Mutating a minibinder against a pyridoxamine 5'-phosphate oxidase family protein

The surface this binder covers is a patchwork of loops, strands and helices, where exposed nonpolar side chains lie among lysines and arginines. It belongs to a pyridoxamine 5'-phosphate oxidase family protein from Pseudomonadota, and the sequence shown may be just one domain. The binder is a helical protein of 76 residues.

Target sequence: MLTQDMKDTLHKQRLGFVATVSETGEPNLSPKGTFVVVDDRTLAFGDIRSPGTIANLCHSPAVEVNFVDPLRRKGFRARGTATIHARDSDIYRLHRARFDRWGTMANRIEHIVLIDVLYAKSLSTPAYDDGAREDDLRAQWSATLLSD

Starting binder: SKKEQMKEEIDKLMEELAEEEDDEDLFDFLFAVPDNLLTLVEGDKDAAILFKAYRKLLTPEQKQRIDDVVRRVFGS

All structures and binding effects here are predicted by computation, and none is measured. Each trial mutates the parent, meaning the best design so far, and is compared with it. Mutations are always in the binder, and the residues they contact are always the target's.

1. F27A shortens a helix 2 phenylalanine that rests against the target's Ile48, Arg49 and Met105. Note that F27A leaves predicted affinity about as it is. Ala27 only grazes Arg49, so the ring apparently contributes little despite its place in the interface. The parent stays.

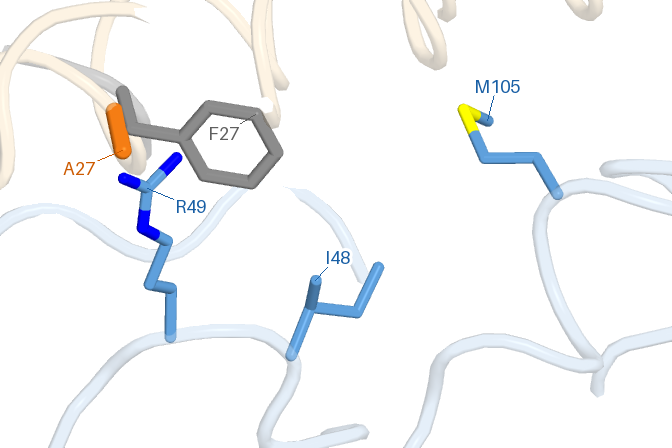
F27A beside target Ile48, Arg49 and Met105, with the old side chain gray, the new one orange and target residues blue. In every panel, a dashed line is a polar contact in that particular model; some don't hold up in repeat predictions, and the text doesn't count them.

2. D22G/F31M/E42K changes Phe31 of helix 2, which nestles among the target's Thr34, Ile48, Trp102 and Met105, along with loop residue Asp22 and helix 2 residue Glu42, which skim Arg49 and Arg101 respectively. What the trio does, basically, is reduce predicted binding. No reliable pose emerges. Losing the ring, loosening the loop or putting lysine near an arginine could each be responsible, and none is kept.

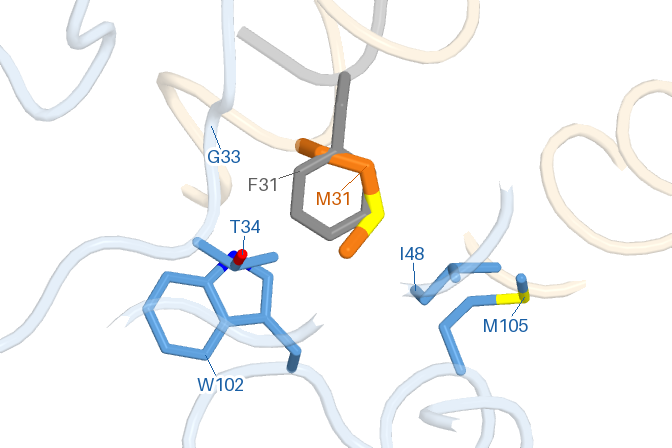
F31M with target Thr34, Ile48, Trp102 and Met105.

3. K56H replaces a helix 3 lysine that hydrogen bonds to the target backbone at Leu145 and Ser147. Modelled against the target, this variant shows a loss in affinity and is dropped. Its placement is uncertain, but histidine, shorter and mostly uncharged, probably cannot serve those backbone groups as lysine does.

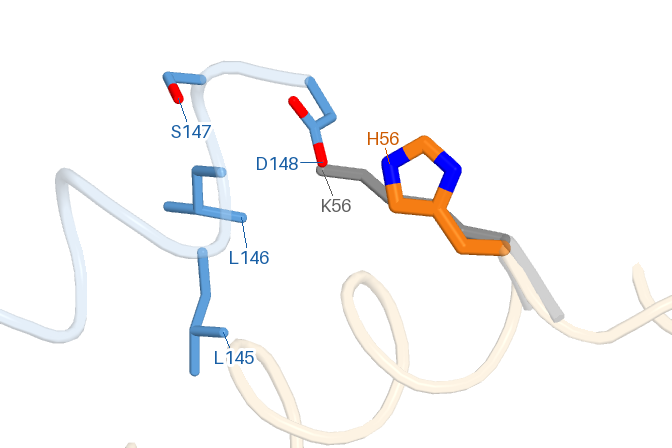
K56H with target Leu145, Leu146, Ser147 and Asp148.

4. E15K/K52M alters Glu15 in helix 1, lightly touching the target's Met105 and Arg108, and Lys52 in helix 3, lying against Leu146. The variant is expected to keep the affinity of the parent, which stays. Lys15 hydrogen bonds to Thr104, while Met52 still meets Leu146, suggesting that either long side chain can supply that nonpolar contact.

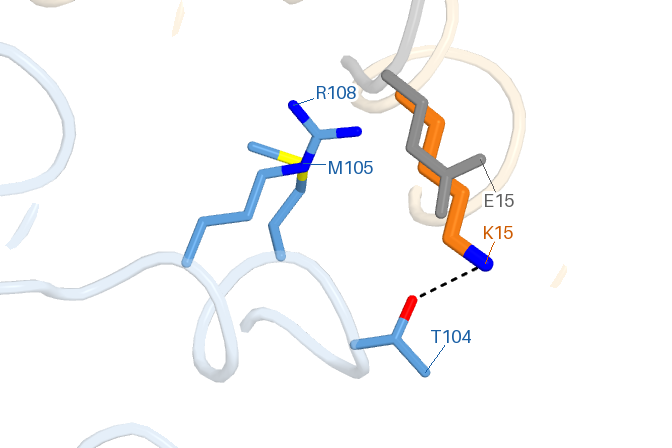
E15K with target Thr104, Met105 and Arg108.

5. M14I/K45R changes Met14 in helix 1, which contacts the target's Met105, and Lys45 in helix 3, which brushes Arg138. Computed affinity shows no real departure from the parent, so neither is adopted. Ile14 preserves the Met105 contact, Arg45 finds no lasting partner, and binder Asp28 loses its hydrogen bond to Ser50. One nonpolar chain seems to stand in for another at position 14.

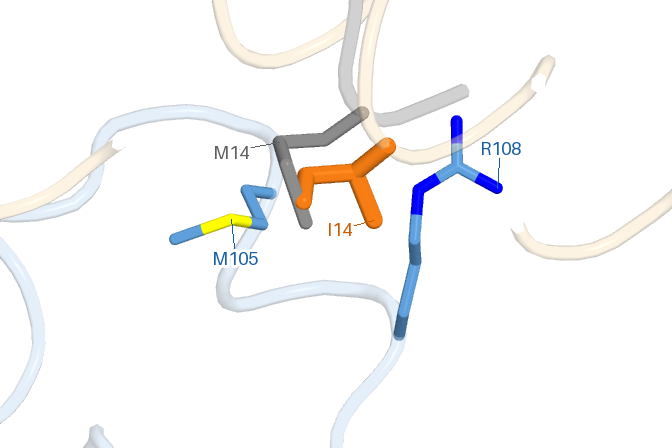
M14I with target Met105 and Arg108.

6. K45E/D46E reverses the charge of the peripheral Lys45 and lengthens its neighbour Asp46. That aspartate forms salt bridges with the target's Lys12, Arg72 and Arg138, touches Leu71 and sits near the like-charged Asp69. Note that the pair leaves predicted affinity essentially unchanged. Glu46 retains Leu71 and both arginines and escapes Asp69, but gives up Lys12. Glu45 hardly engages, and binder Ile49 slips off Leu71. Gains and losses may cancel, and the parent stays.

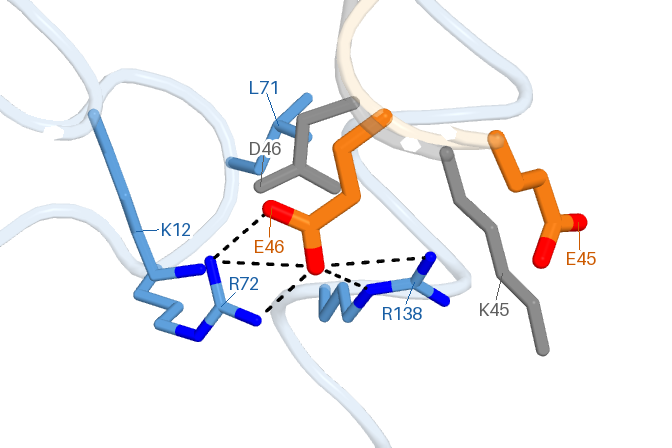
K45E/D46E with target Lys12, Leu71, Arg72 and Arg138.

7. E24Y/E42K removes two helix 2 acids. Glu24 pairs with the target's Lys32, lies along Ser50 and Pro51, and hydrogen bonds to Gly52 and Thr53, while Glu42 just reaches Arg101. What these mutations do is reduce modelled binding, and they are discarded. The complex has no dependable geometry. Tyrosine probably cannot reproduce the carboxylate's polar network, although Lys42 may share the blame.

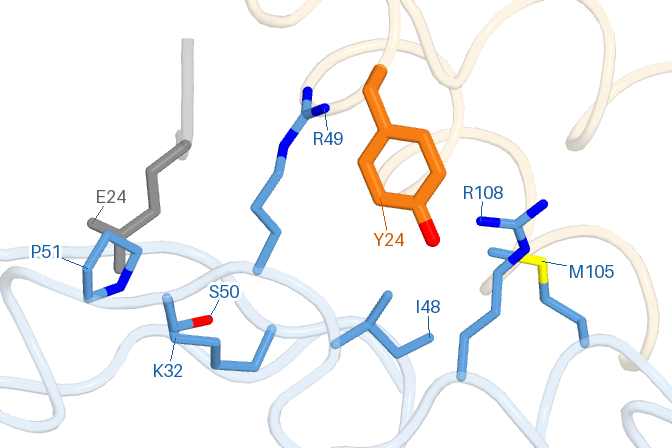
E24Y, laid onto the parent's pose, with target Lys32, Arg49, Ser50 and Pro51.

8. D28E/L50F/Y54N changes Asp28 of helix 2, which salt bridges to the target's Lys32 and hydrogen bonds to Ser50. In helix 3 it replaces Leu50, against Leu71, and Tyr54, at the fringe of Gln13 and Leu15. Assessed against the target, the variant shows a large loss in predicted affinity and is set aside. Without a trustworthy pose, the contacts cannot say which mutation is responsible.

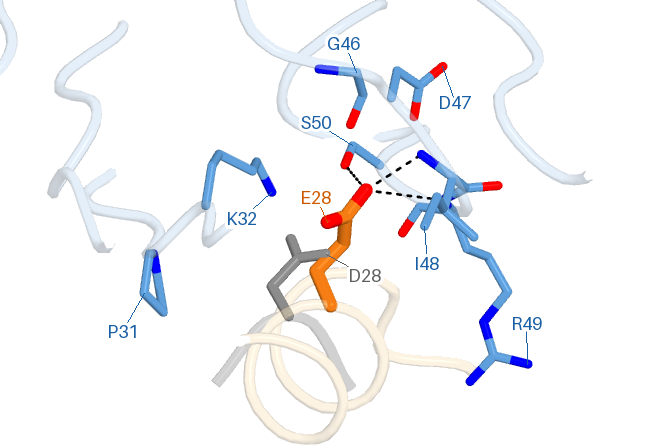
D28E with target Pro31, Lys32, Ile48 and Ser50.

9. E21K reverses the charge of a loop residue whose backbone hydrogen bonds to the target's Arg49. The E21K variant is predicted to keep the parent's affinity and is not carried forward. Lys21 makes only glancing contact with Arg49, so neither that bond nor the negative charge appears essential.

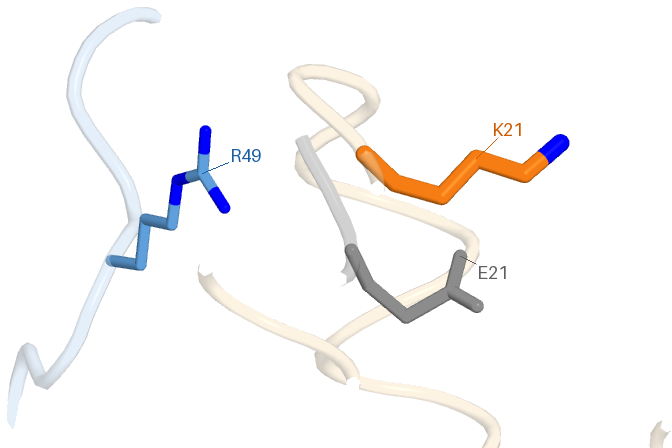
E21K with target Arg49.

10. E24D/I49L/K56D shortens Glu24 in its polar site, reshapes helix 3 residue Ile49 against the target's Leu71, Ser142 and Leu146, and removes the lysine that bonds to Leu145 and Ser147. Computed affinity declines from the parent, which is retained. No clear pose results. Aspartate may fall short at position 24 and cannot donate side-chain hydrogen bonds at 56, but the effects are not separated.

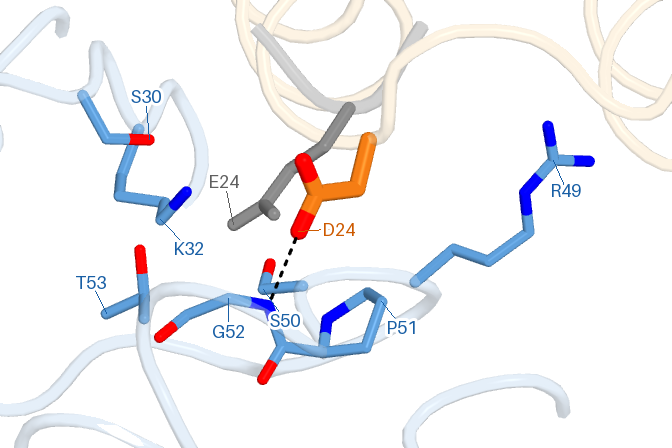
E24D with target Lys32, Ser50, Pro51, Gly52 and Thr53.

11. M14I/F31L/D46W alters Met14 beside the target's Met105, Phe31 beside Trp102, and Asp46 amid Lys12, Arg72 and Arg138. Note that the combination greatly weakens predicted affinity, so it is rejected. The binder cannot be placed with confidence. Since M14I is tolerated in trial 5, suspicion falls on the lost ring at 31 and the bulky, neutral tryptophan in a positively charged site.

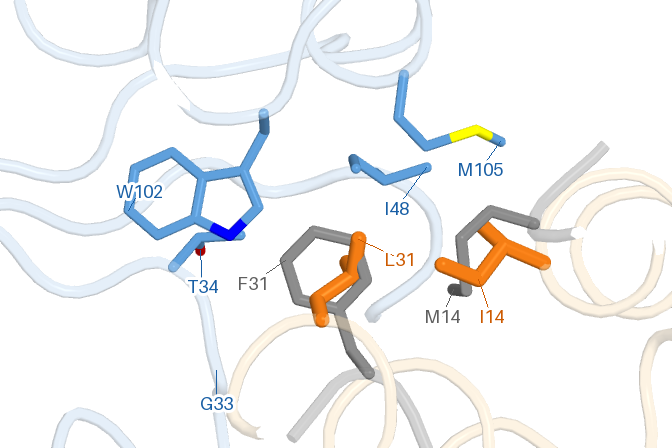
M14I/F31L with target Thr34, Ile48, Trp102 and Met105.

12. A18F enlarges a helix 1 alanine that engages the target through a backbone hydrogen bond to Arg49. What A18F does is strongly boost predicted binding, and the variant becomes the parent. Phe18 keeps that bond and settles against Ile48, Arg49, Met105 and Arg108. Binder Met14 now reaches Trp102, and binder Glu15 engages Thr104 and Met105. The ring probably fills space that alanine leaves empty, outweighing the contacts that binder Phe27 and Asp28 lose with Arg49 and Ser50. Arginine's long hydrocarbon stem and flat head can both support an aromatic ring.

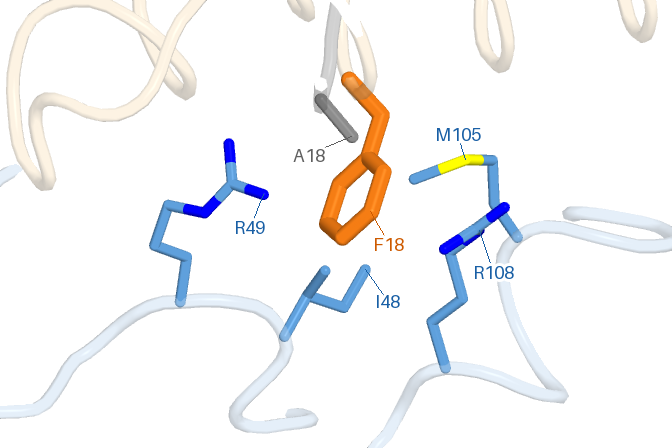
A18F with target Ile48, Arg49, Met105 and Arg108.

13. E24R/D44E changes Glu24, here bonded to the target's Ser30, Lys32, Gly52 and Thr53, and loop residue Asp44, salt bridged to Lys12. Modelled against the target, the variant suffers a large loss in affinity and is dropped. Its pose is unresolved. Arginine would bring bulk and like charge toward Lys32, a plausible cause given that every Glu24 replacement accompanies a decline, though never as a lone mutation.

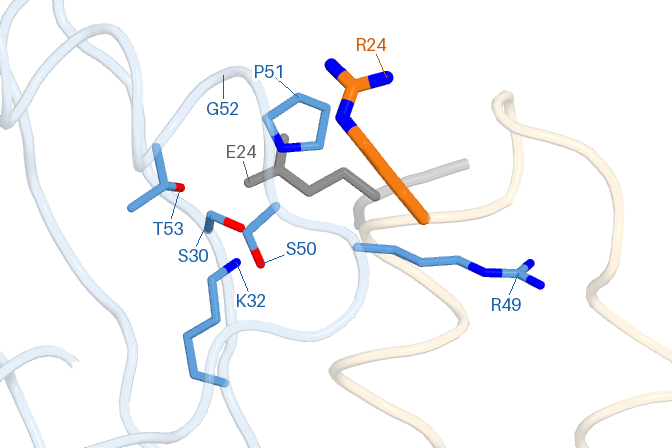
E24R with target Ser30, Lys32, Gly52 and Thr53.

14. D28E/D46E/L50F lengthens Asp28, now against the target's Pro31, Lys32 and Gly33, and Asp46 in the basic cluster. It also enlarges Leu50, which lies on Pro70 and Leu71. The variant is expected to gain affinity, and all three mutations enter the parent. Phe50 extends to Gln13 and Leu145, and binder Ala53 also meets Leu145. Glu46 keeps both arginines while leaving Asp69 and Lys12. Glu28 loses the salt bridge to Lys32, and binder Lys56 loses one to Asp148. Broader packing may explain the gain, but no mutation is isolated. Y54N now looks the likeliest culprit in trial 8, although the backgrounds differ.

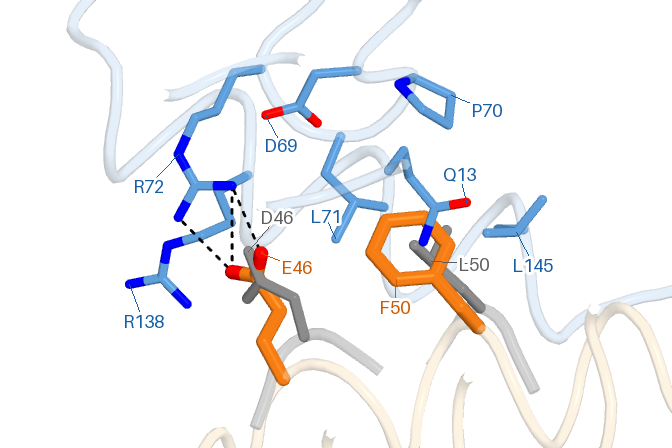
D46E/L50F with target Gln13, Pro70, Leu71, Arg72, Arg138 and Leu145.

15. F31Y adds a hydroxyl to the ring lodged against the target's Thr34, Trp102 and Met105. Predicted affinity declines from the parent, so Phe31 stays. Tyr31 keeps Trp102 and Met105 but loses Thr34, and binder Met14 parts from Trp102. The site seems too snug or too nonpolar for a hydroxyl that gains no hydrogen bond to the target.

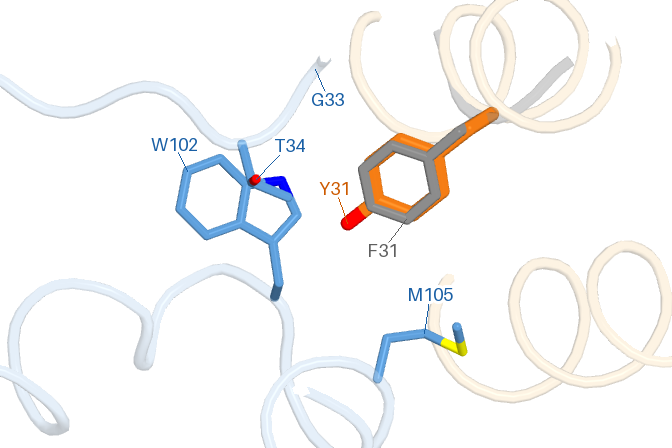
F31Y with target Gly33, Thr34, Trp102 and Met105.

16. D11L/F27L/F31Y combines that tyrosine with changes to helix 1 residue Asp11, which hydrogen bonds to the backbone and side chain of target Thr104, and Phe27, now only brushing Ile48 and Met105. Note that this set sharply weakens predicted affinity and is not kept. Leu11 touches Trp102 instead, Leu27 grazes Arg49, and Tyr31 holds only Met105. The drop exceeds that of F31Y alone, plausibly because leucine cannot replace the bonds to Thr104.

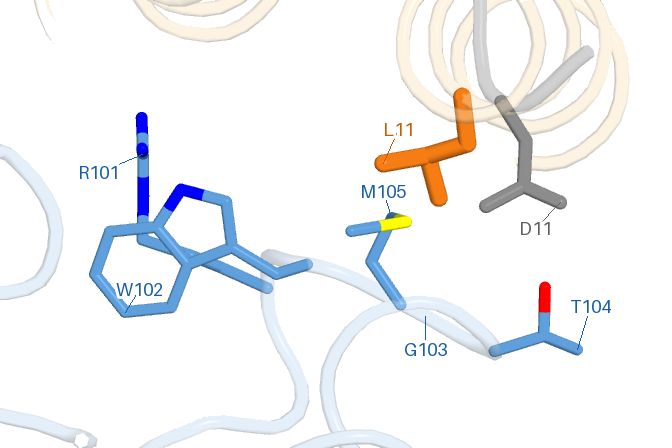
D11L with target Trp102, Gly103, Thr104 and Met105.

17. M14F/E28M replaces Met14, against the target's Trp102 and Met105, and Glu28, which lies on Pro31 and Lys32 and hydrogen bonds to the Gly33 backbone. What the pair does is boost computed binding, making this the parent. Both new residues keep the same packing partners, though Met28 gives up the hydrogen bond, and binder Phe31 shifts from Met105 toward Gly33. A closer nonpolar fit, or a lower cost of shedding water at position 28, may be the reason. Neither mutation can claim the credit alone.

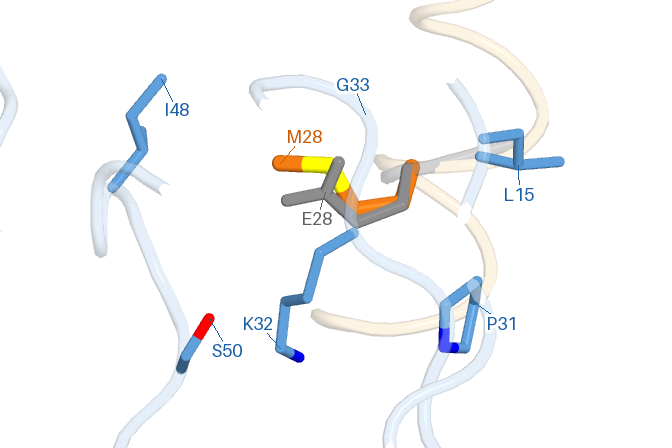
E28M with target Leu15, Pro31, Lys32 and Gly33.

18. D11L/M28E/F31Y changes Asp11 at the target's Thr104, Met28 at Pro31 and Lys32, and Phe31 at Gly33, Thr34 and Trp102. Set against the target, this variant shows a large predicted loss in affinity and is discarded. Leu11 again turns to Trp102, Glu28 has no stable partner, Tyr31 retains just Gly33, and binder Leu38 leaves Arg101. Helices 1 and 2 both appear to lose their grip.

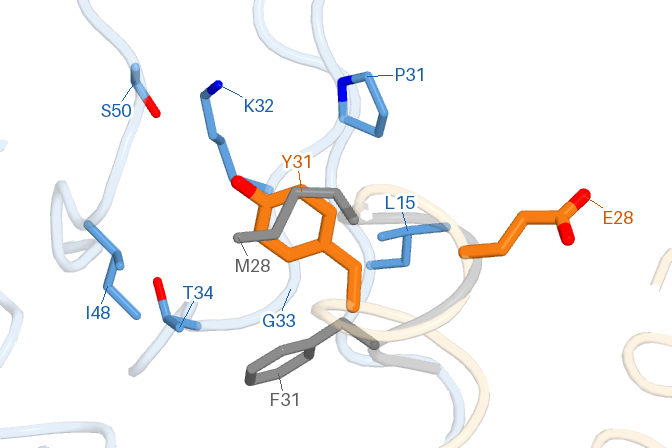
M28E/F31Y with target Pro31, Lys32, Gly33 and Thr34.

19. M28E/F31Y/N36L makes the same changes to Met28 and Phe31 and replaces helix 2 residue Asn36, which scarcely reaches the target's Lys12 and Gln13. The variant is expected to lose affinity, so the parent stands. Glu28 recovers its Gly33 bond, Tyr31 contacts only Met105, and Leu36 finds no steady partner. Binder Phe27 returns to Ile48 and Arg49, evidently without compensating. The decline is milder than in trial 18, which supports a role for Asp11.

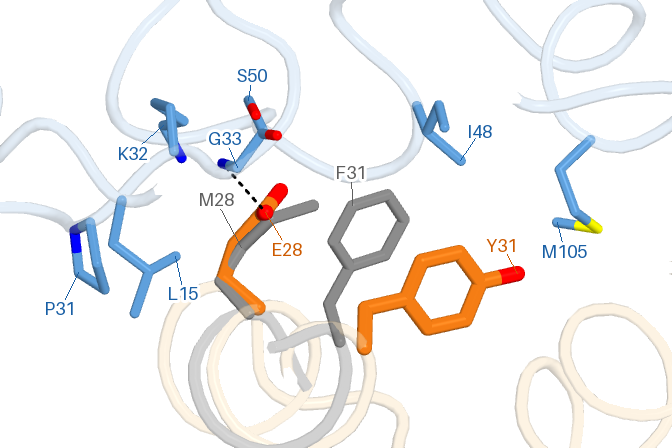
M28E/F31Y with target Pro31, Lys32, Gly33 and Met105.

The best design overall comes from trial 17. It carries M14F/A18F/D28M/D46E/L50F relative to the start and is predicted to bind far better, with a confidently modelled interface.

Final binder: SKKEQMKEEIDKLFEELFEEEDDEDLFMFLFAVPDNLLTLVEGDKEAAIFFKAYRKLLTPEQKQRIDDVVRRVFGS

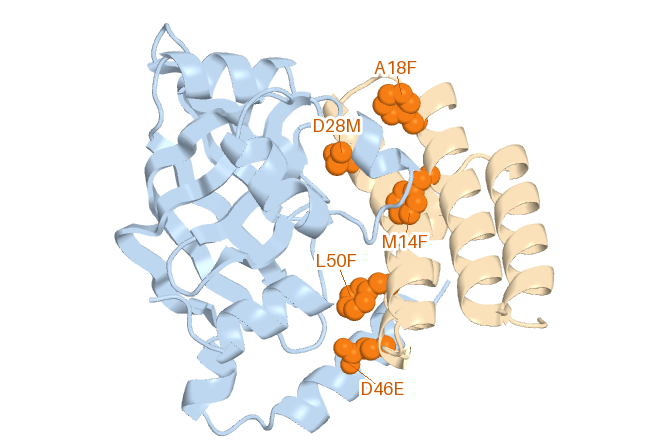
The final complex, with the target pale blue, the binder pale orange and side chains that differ from the start as orange spheres.

The predictions favor well-fitted nonpolar side chains on three helices. The clearest case is Phe18, against the target's Ile48, Arg49, Met105 and Arg108. Binder Phe14 and Phe31 meet Trp102, Met28 covers Pro31 and Lys32, and Phe50 spans Pro70, Leu71 and Leu145, although support for positions 14, 28 and 50 comes only from combined mutations.

They also favor keeping the binder's polar anchors: Asp11 at the target's Thr104, Glu24 by the loop around Ser50, an acid at 46 facing Lys12, Arg72 and Arg138, and Lys56 reaching the Ser147 backbone. Binder positions 15, 21, 27, 45 and 52 tolerate the changes tried in the starting design. The predictions argue directly against tyrosine at 31 and histidine at 56 and, less certainly, against replacing Asp11, Glu24 or Tyr54, or putting a bulky neutral residue at 46.